The surface covered by the binder is a mixed one. On the target, a run of neighbouring strands and the loop between two of them presents a cluster of lysines and arginines, with a tryptophan in the loop. Further along, the strands offer a histidine, a phenylalanine and a pair of glutamates, and beside them lies a helix rich in glutamate. The target is a ribosomal subunit interface protein from Candidatus Woesebacteria, and the binder is a helical miniprotein of 87 residues. Every structure and every outcome described here was computed, not measured: binding was judged from modelled complexes.

The target sequence was: MKIDIKTKDLEITEYIQKLVQKKLVSKIDRVTKNLTDDEKKATLRLKKRSRWGFRVNLSMWLPGKHHIFSEEIHKDLQSALVNLREEVISQIKEYKEKHNK

The starting design was: GFREFARAFRELAMYARTMTEAQLQALYDRNVGGLGEHADRFRRLVDELKAVARRRARMSPDEAENEIDDLLPPEIEYARAYRRAHQ

A model of the two together, with the target as the first chain:
Amino acid sequence: MKIDIKTKDLEITEYIQKLVQKKLVSKIDRVTKNLTDDEKKATLRLKKRSRWGFRVNLSMWLPGKHHIFSEEIHKDLQSALVNLREEVISQIKEYKEKHNK
Amino acid sequence: GFREFARAFRELAMYARTMTEAQLQALYDRNVGGLGEHADRFRRLVDELKAVARRRARMSPDEAENEIDDLLPPEIEYARAYRRAHQ
């Protein structure tokens, strides 16, 4: 997939890029392997919250103008990404059901 | 039902930080009919978000964002728990 990572109050480090690739991108690609990268473009927004923890969300477009969105707030960035992944995959499965594949 | 609730909640999470009170009410109005048992929970969340929207001019952008963010985790956990209970 093609992913654009935007951050607020958090620097995009190599560690974060690898974490996003491992915990989110690779798993989404596994369930969307019939799509080209141009057919599964996403924006991932990561924010370190001033009070506590992290807010992460993903906005993703699939063929047929289908939009996927999920947001997670968690004290741990890795846990937020894993939870986000599970919700996004759930929405992808719903999309596949509607598109007779 | 739950699918409609989850979709409506995703729309709130996406836009609530920039919505006016009127926009929040409109979002509620177009979604309420399909929510079933989740309608009261959704109404309470929208009412809380409208209250933040009314106060936004008296808050820093960061304060307003934190107030909205703090309203979301209970709904996220509710949706996750519901999915687990129904597979």
């Amino acid at each position: 997939m093609k992913i654009d990572i935007k951050t607020k109050d958090l620097e995009i480090t190599e560690y974060i890029q690898k974490l996003v690739q491992k915990k989110l991108v690779s798993k989404i690609d596994r369930v969307t392997k019939n799509l080209t990268d141009d057919e599964k473009k996403a924006t991932l927004r990561l924010k370190k919250r001033s009070r506590w923890g992290f807010r992460v969300n993903l906005s993703m477009w699939l063929p047929g103008k289908h939009h996927i969105f999920s947001e997670e707030i968690h004290k741990d960035l890795q846990s937020a990404l894993v939870n986000l992944r599970e919700e996004v995959i759930s929405q992808i499965k719903e999309y596949k059901e509607k598109h007779n594949k | 039902g739950f699918r409609e609730f989850a979709r409506a909640f995703r729309e709130l999470a996406m836009y609530a930080r920039t919505m006016t009170e009127a926009q929040l009410q409109a979002l509620y109005d177009r979604n309420v009919g399909g929510l079933g048992e989740h309608a009261d929970r959704f109404r309470r969340l929208v009412d809380e978000l409208k209250a933040v929207a009314r106060r936004r001019a008296r808050m820093s952008p960061d304060e307003a964002e934190n107030e909205i963010d703090d309203l979301l985790p209970p709904e996220i956990e509710y949706a996750r728990a519901y999915r687990r209970a129904h597979q």

Two binder helices, the first and the fourth, made the modelled contacts. On helix 4, the binder's Glu65, Asp69 and Asp70 formed salt bridges with the basic cluster (Lys8, Lys47, Arg49, Arg51 and Arg55 of the target), and Asn66 hydrogen-bonded to the target's Ser50. Further along the same helix, Leu72 and Pro73 lay against the target's Ile73, while Arg80 and Arg83 paired with its Glu72 and Glu87. On helix 1, Arg3 paired with the target's Glu94, and Arg10 and Met14 covered its Phe69. Arg17, in the loop that follows, paired with the target's Glu71 but also sat close to its Arg55, a like charge.

The first trial made a single replacement, D70Q, and the variant was predicted to bind worse than the starting design. Asp70, on helix 4, had formed salt bridges with the target's Arg49 and Arg51; Gln70 kept only a marginal contact with Arg51. Glutamine is polar but uncharged, so the loss of charge pairing probably mattered. Some contacts elsewhere also went, including the salt bridge from the binder's Glu65 to the target's Lys8. The starting design remained the best design so far.

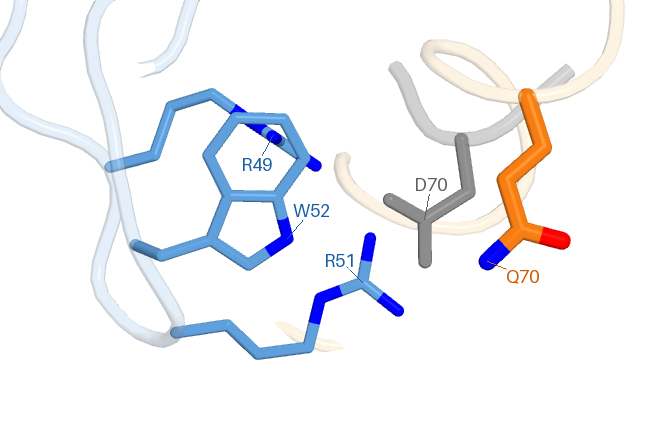
D70Q on the binder, with the old side chain in gray, the new one in orange and the target's Arg49, Arg51 and Trp52 in blue. Only one of the repeated predictions is pictured each time, with dashes for its possible hydrogen bonds; only those that persist from model to model count as bonds in the text.

The second trial, A6R, was also a single replacement, and predicted binding was improved. Ala6, on helix 1, had no steady contact with the target, whereas Arg6 formed a salt bridge with the target's Glu87. A positive charge plausibly suits this glutamate-rich helix. The gain came despite the loss of the salt bridge between the binder's Arg3 and the target's Glu94. A6R was carried forward.

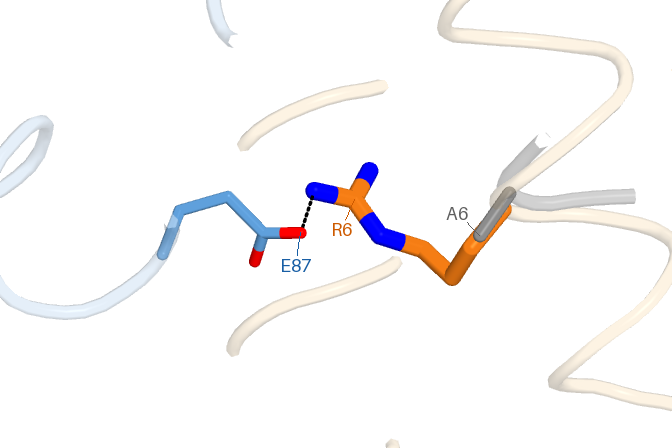
A6R on the binder, with the target's Glu87.

The third trial combined A13H, E63Y, E65Y and R80N, and the variant was predicted to bind much worse. In the best design so far, Ala13 lay against the target's Glu71, Glu63 made only a slight contact with Arg51, Glu65 held salt bridges with Lys47 and Arg55, and Arg80 paired with Glu72 and rested on Asn83. No dependable placement was obtained for the variant, so its new contacts cannot be described. Two of the replacements removed charges that had been paired, which may have contributed, but the four cannot be separated. None was kept.

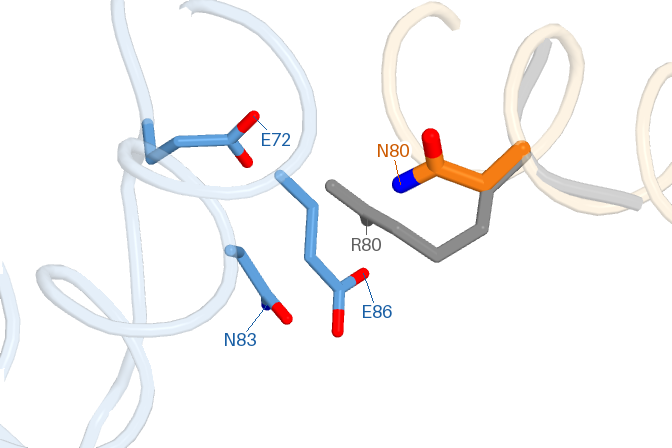
R80N on the binder, laid onto the earlier design's pose, with the target's Glu72, Asn83 and Glu86.

In the fourth trial, R3K, M14A, E65M and R80Q were introduced together, and predicted binding was greatly reduced. Arg3 had no steady contact to lose at this stage. Met14, on helix 1, had covered the target's His67 and Phe69, a role for which alanine is small; Glu65 and Arg80 had held the salt bridges described above. The loss of both charge pairs is a likely part of the explanation, though the model again gave no trustworthy pose and the trial does not apportion the damage. The A6R design stayed in place.

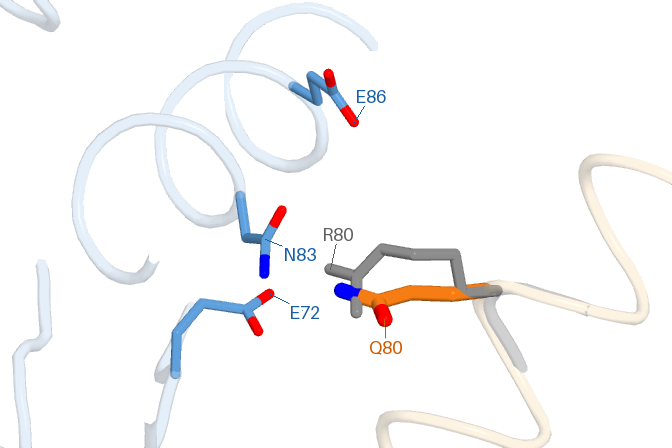
R80Q on the binder, laid onto the earlier design's pose, with the target's Glu72, Asn83 and Glu86.

The fifth trial brought in F9L, N66D, P73I and I76Q, all but the first on helix 4, and the variant was predicted to bind better. Residue 9 touched nothing on the target before or after. Asp66 kept the hydrogen bond to the target's Ser50 that Asn66 had made, and added a salt bridge with Arg49. Ile73 reached the target's Trp52 as well as its Ile73, and Gln76 exchanged packing against Glu72 for a hydrogen bond to the backbone of the target's Ile73. The added negative charge at position 66 fits the basic loop and may have helped, but the gain belongs to the group. All four replacements were carried forward.

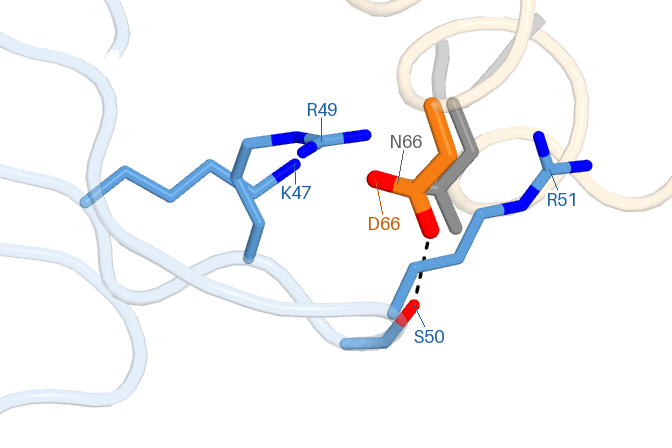
N66D on the binder, with the target's Lys47, Arg49, Ser50 and Arg51.

The sixth trial returned to position 70 with D70Y, and predicted binding was reduced. Tyr70 did find a partner, stacking against and hydrogen-bonding to the target's Trp52, but the salt bridges of Asp70 with Arg49 and Arg51 were gone. The salt bridge from the binder's Glu67 to Arg51 disappeared too. The aromatic contact apparently did not make up for the lost charge pairing. Asp70 was retained.

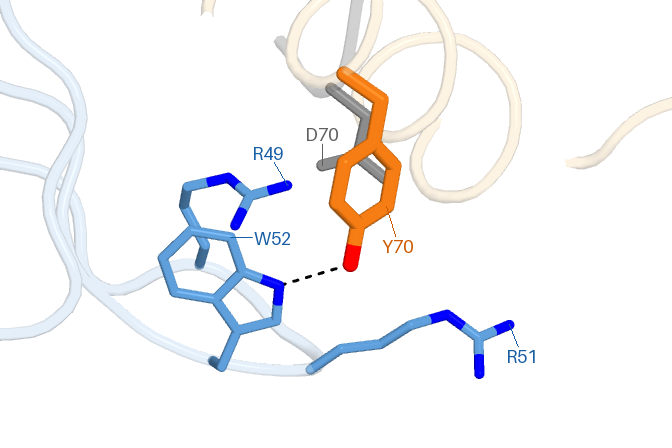
D70Y on the binder, with the target's Arg49, Arg51 and Trp52.

The seventh trial, I73K, left predicted binding essentially unchanged. Ile73, on helix 4, had touched the target's Trp52 and Ile73; Lys73 kept only the contact with Ile73. Small gains appeared nearby, among them a hydrogen bond from the binder's Gln76 to the target's Glu71. The long aliphatic part of lysine may have preserved enough of the contact. With no improvement, the best design so far kept Ile73.

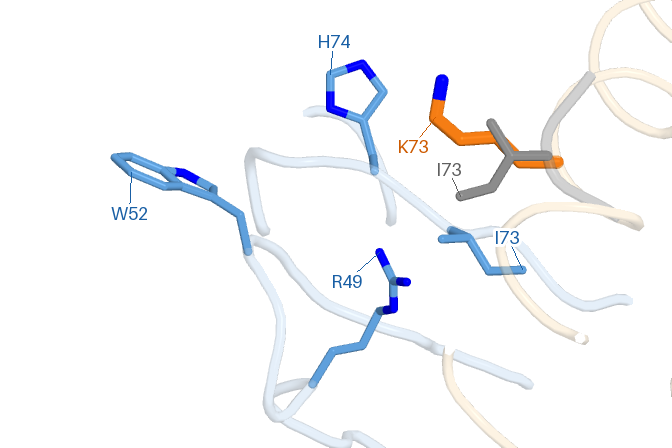
I73K on the binder, with the target's Arg49, Trp52, Ile73 and His74.

The eighth trial joined A13V, D66E and R80N, and the variant was predicted to bind much worse. Val13 still lay against the target's Glu71, and Glu66 still paired with Arg49 and hydrogen-bonded to Ser50, though the backbone hydrogen bond at position 66 was lost. The clearest change was at position 80, where Arg80 had formed salt bridges with the target's Glu72 and Glu86, and Asn80 kept just a hydrogen bond to Glu72. The shorter, uncharged side chain is a plausible source of trouble, but the trial does not isolate it. The design was left as it was.

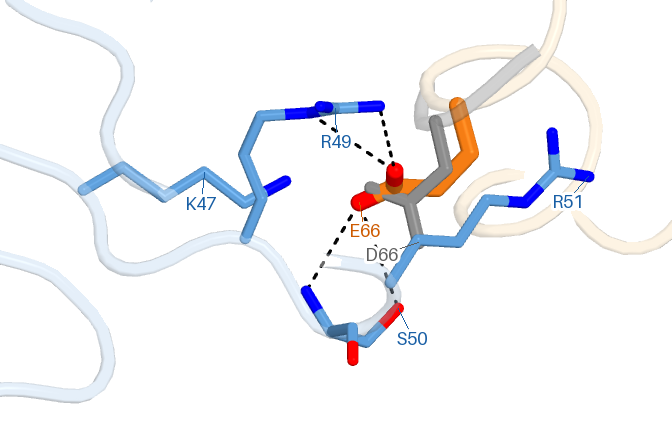
D66E on the binder, as modelled alongside A13V and R80N, with the target's Lys47, Arg49, Ser50 and Arg51.

The ninth trial tested D66E by itself, and predicted binding was about the same. Glu66 formed salt bridges with the target's Arg49 and Arg51 and hydrogen-bonded to Ser50, but the backbone hydrogen bond to Arg49 was absent. Since glutamate carries the same charge as aspartate, the similar result is unsurprising. It also suggests that D66E alone did not account for the large loss in the preceding trial. Asp66 stayed.

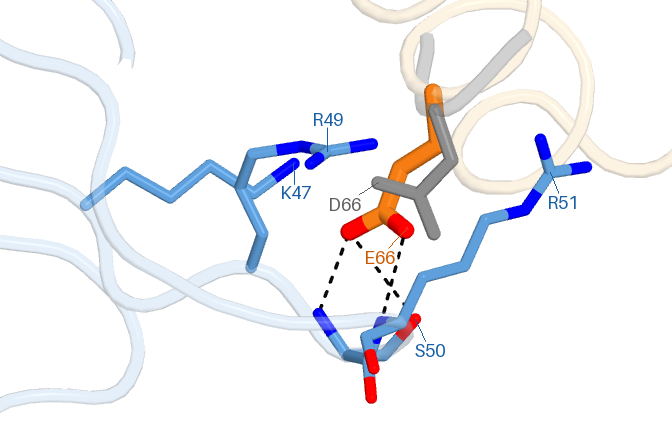
D66E as a single replacement on the binder, with the target's Lys47, Arg49, Ser50 and Arg51.

In the tenth trial, M14K, F42L and D70N were made together, and the variant was predicted to bind much worse. Lys14 hydrogen-bonded to the target's His67 and kept its packing on Phe69. Residue 42, on helix 3, made no steady contact in either form. Asn70 managed a hydrogen bond to Arg49 in place of the two salt bridges of Asp70, and the binder's Asp62 and Glu67 lost theirs with Lys8 and Arg51. Weaker charge pairing with the basic cluster is a reasonable suspect, although the replacements were not tested apart. None was adopted.

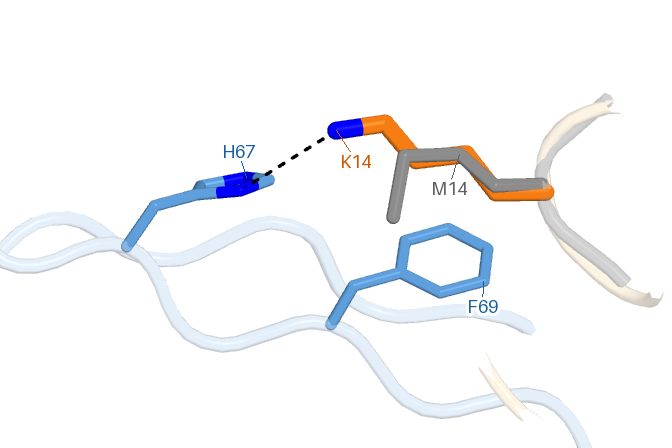
M14K on the binder, with the target's His67 and Phe69.

The eleventh trial combined A13Q, R17Y, D70N and L72F, and again predicted binding fell sharply. Arg17 had paired with the target's Glu71 while lying against Arg55, Asp70 had held Arg49 and Arg51, and Leu72 had made only a faint contact with Glu71. Where the new side chains would settle is unknown, because the predicted pose was unreliable. Two charged residues became neutral, which may explain part of the loss, but no single replacement can be blamed. The best design so far was unchanged.

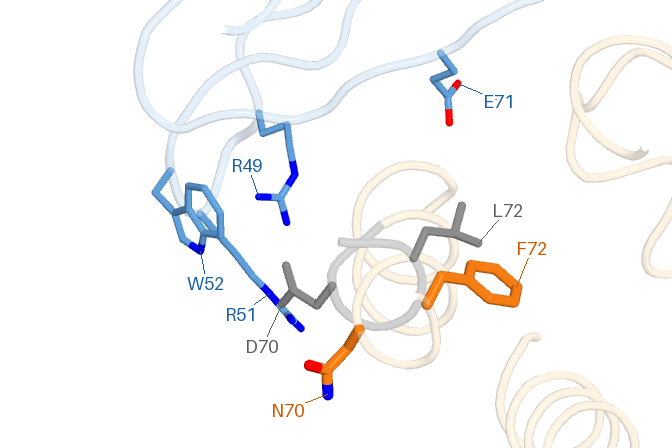
D70N and L72F on the binder, laid onto the earlier design's pose, with the target's Arg49, Arg51, Trp52 and Glu71.

The twelfth trial made one replacement, R83L, and the variant was predicted to bind worse. Arg83, near the end of helix 4, had formed a salt bridge with the target's Glu87; Leu83 had no steady contact at all. A hydrophobic side chain offers nothing to pair with a glutamate, which probably accounts for the result. The binder's Asp62 also lost its salt bridge with the target's Lys8. Arg83 was kept.

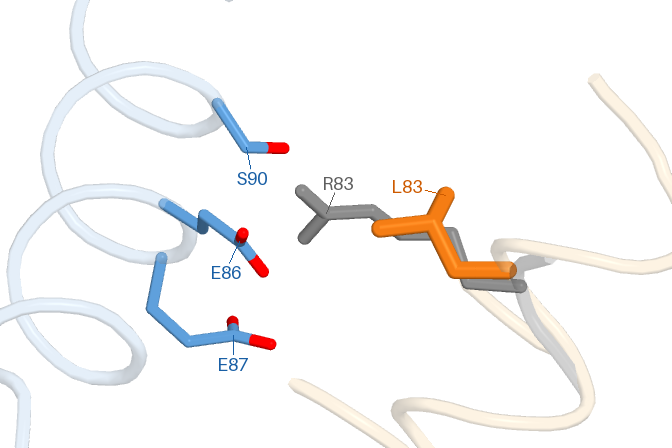
R83L on the binder, with the target's Glu86, Glu87 and Ser90.

The thirteenth trial introduced R17M, E65K and E67N, and predicted binding was reduced. Met17 lost the contacts that Arg17 had made with the target's Arg55 and Glu71. Lys65 took up a salt bridge with Glu71 but gave up those of Glu65 with Lys47 and Arg55, and now lay against Arg55 with a like charge. Glu67 had paired with Arg51, to which Asn67 only hydrogen-bonded. Placing a positive charge beside the basic cluster was probably unfavourable, though the three effects remain entangled. The earlier residues were retained.

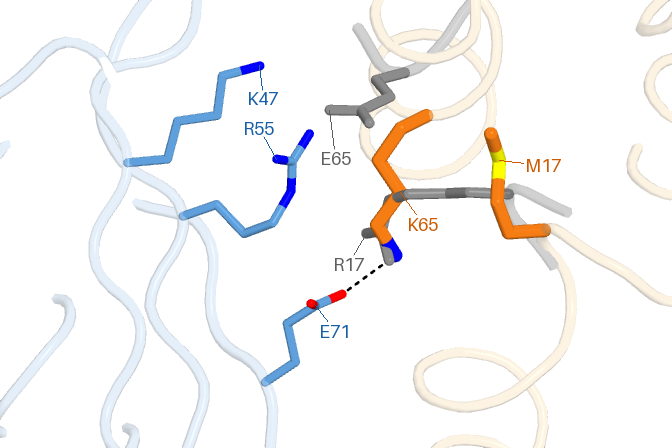
E65K and R17M on the binder, with the target's Lys47, Arg55 and Glu71.

The fourteenth trial replaced three residues at once, R6Y, R10Q and I73T, and the variant was predicted to bind better. Arg6 had formed salt bridges with the target's Glu87 and Glu94; Tyr6 instead packed on Glu87 and Gln91 and hydrogen-bonded to Ser70. Gln10 packed on Phe69 and Ser70 and hydrogen-bonded to the backbone of Glu71, where Arg10 had only lain against Gln91. Thr73 retained little more than a graze of the target's Ile73. The new polar and packing contacts on helix 1 may have outweighed the lost charge pairs, but the gain cannot be divided among the three. All were carried forward.

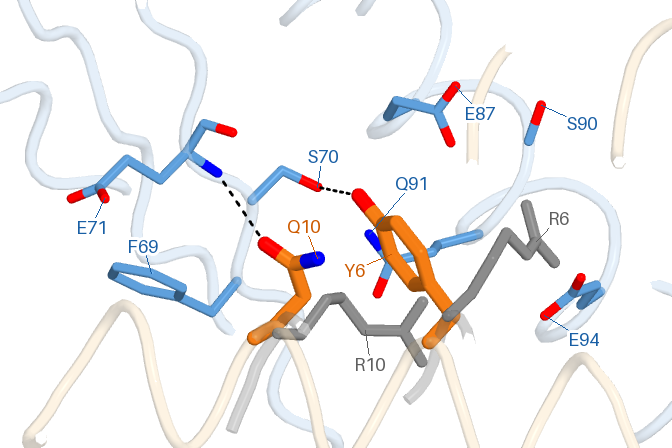
R6Y and R10Q on the binder, with the target's Phe69, Ser70, Glu71, Glu87, Ser90, Gln91 and Glu94.

The fifteenth trial, with R17M, D62A and R84A, was predicted to bind much worse than this new best. Arg17 had paired with the target's Glu71, Arg84 with its Glu86, and Asp62 had rested on its Ser50. Each replacement took away a charge, and losing the two salt bridges may have been costly. The modelled complex was too uncertain to show what the new residues did, and the three were not separated. The best design so far stood.

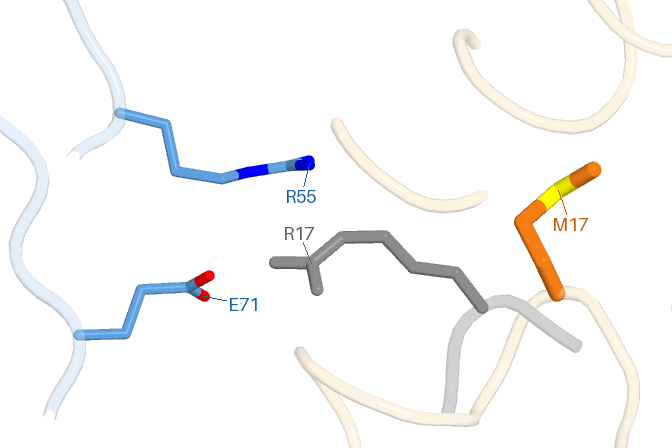
R17M on the binder, with the target's Arg55 and Glu71.

In the sixteenth trial, R17N, D66S, D69E and R83K came together, and predicted binding was much reduced. Asp66 had paired with the target's Arg49 and hydrogen-bonded to the backbone of Arg51, Asp69 had bridged Arg49 and Arg55, and Arg83 had paired with Glu87 and Glu94. D69E and R83K conserved charge, whereas R17N and D66S removed it, so the latter two are perhaps the likelier culprits. Without a reliable pose this remains a guess. Nothing was carried forward.

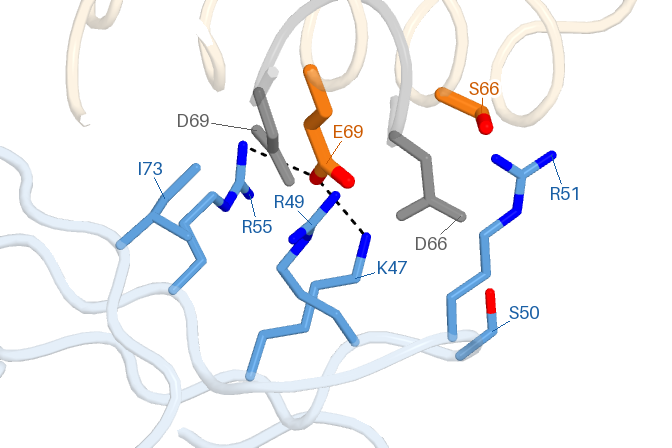
D69E and D66S on the binder, with the target's Lys47, Arg49, Ser50, Arg51, Arg55 and Ile73.

The seventeenth trial, A13Q, M14K and L72F, also gave a variant predicted to bind much worse. Here the replaced residues largely kept their neighbours: Gln13 packed on and hydrogen-bonded to the target's Glu71, and Lys14 packed on His67 and Phe69 with an added hydrogen bond to His67. Phe72 lost the faint contact of Leu72 with Glu71. Nearby, Gln10 lost its hydrogen bond to the backbone of Glu71, and Tyr6 its packing on Gln91. These modest changes do not fully explain so large a drop. The design was not altered.

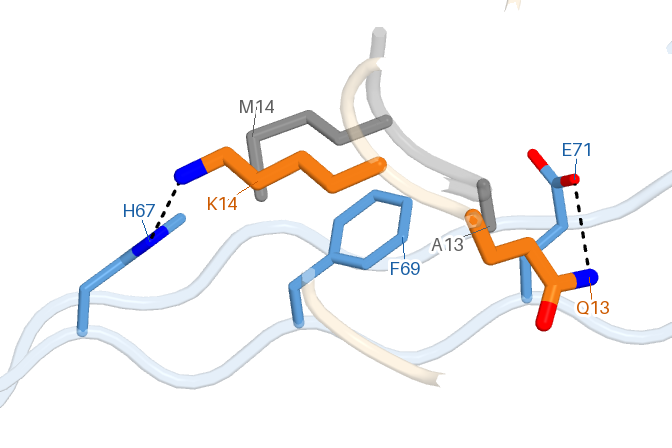
M14K and A13Q on the binder, with the target's His67, Phe69 and Glu71.

The eighteenth trial made the single replacement L72S, and predicted binding was greatly reduced. Leu72, on helix 4, had made no more than a faint contact with the target's Glu71, so the interface contacts do not explain the size of the effect. Serine is smaller and more polar than leucine, and the residue may matter more to the binder's own packing than to the target, but the uncertain pose leaves this open. Leu72 was kept.

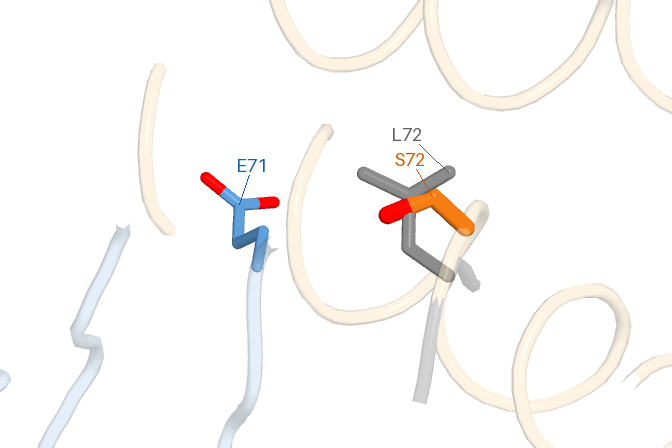
L72S on the binder, with the target's Glu71.

The nineteenth trial combined Q10L, D66E and R84Q, and the variant was predicted to bind much worse. Leu10 still covered the target's Phe69 but lost the hydrogen bond to the backbone of Glu71. Glu66 formed salt bridges with Lys47 and Arg49, while Gln84 no longer held the salt bridge of Arg84 with Glu86. The loss of polar and charged partners at positions 10 and 84 may have contributed, although the trial does not show how much each did. The best design so far was again retained.

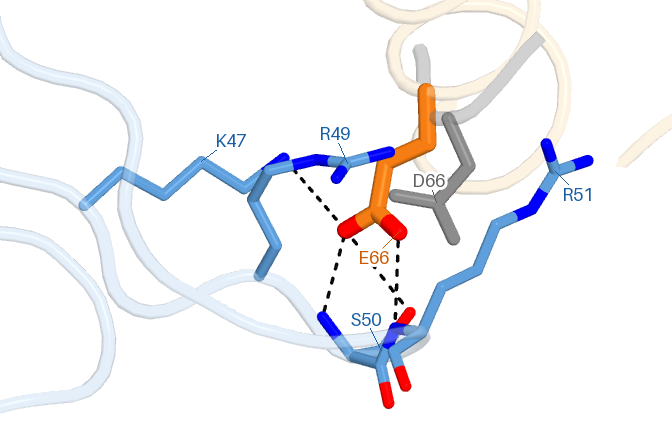
D66E on the binder, as modelled alongside Q10L and R84Q, with the target's Lys47, Arg49, Ser50 and Arg51.

The best design overall was therefore the one reached with R6Y, R10Q and I73T, which also carried F9L, N66D and I76Q from the earlier gain. It was predicted to bind far better than the starting design. Its sequence was: GFREFYRALQELAMYARTMTEAQLQALYDRNVGGLGEHADRFRRLVDELKAVARRRARMSPDEAEDEIDDLLTPEQEYARAYRRAHQ

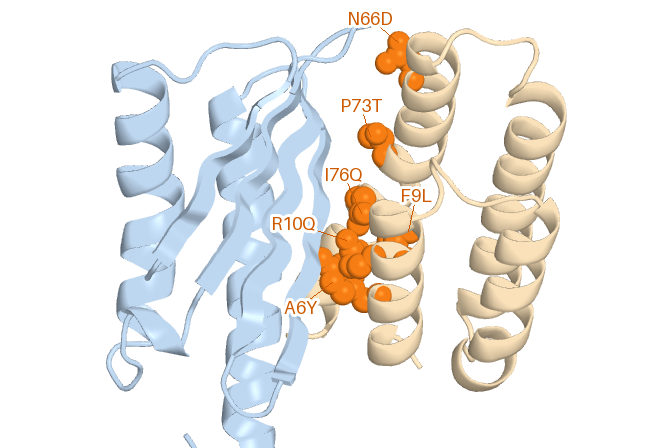
The whole final complex, with the target in pale blue, the binder in pale orange and the side chains that differ from the starting design as orange spheres.

Taken together, the predictions favor a binder whose charges complement the two halves of this surface. Facing the target's Lys47, Arg49, Arg51 and Arg55, helix 4 needs acidic side chains. Position 70 gave the firmest evidence: Asp was better than Gln or Tyr when each was tested alone, and Asn appeared only in groups that did much worse. Position 66 seems to accept either acid, since Asp and Glu performed alike in the one direct comparison. Glu65, Glu67 and Asp69 are best kept, but more tentatively, because they were changed only within groups.

Facing the target's Glu72, Glu86, Glu87 and Glu94, the end of helix 4 needs arginine. At position 83, Leu alone was worse, while Lys remains unresolved. Arg80 and Arg84 fit the same pattern, as does Arg17 opposite Glu71, yet every test of these three came with other changes.

On helix 1, position 6 gained from Arg over Ala, and later from Tyr as part of a successful group that also brought Gln to position 10. A side chain there that reaches the target is thus favored, and it need not be charged. Ala13 and Met14 are sensibly left alone, since every group that altered them did worse. Position 73 is forgiving: Lys matched Ile, and Thr arrived with an improvement. Leu72 should be kept even though its contacts do not show why.

What to avoid, on these predictions, is neutralizing a paired charge, setting a positive side chain against the basic cluster, or trusting that one new contact, even an aromatic one on Trp52, will repay lost salt bridges.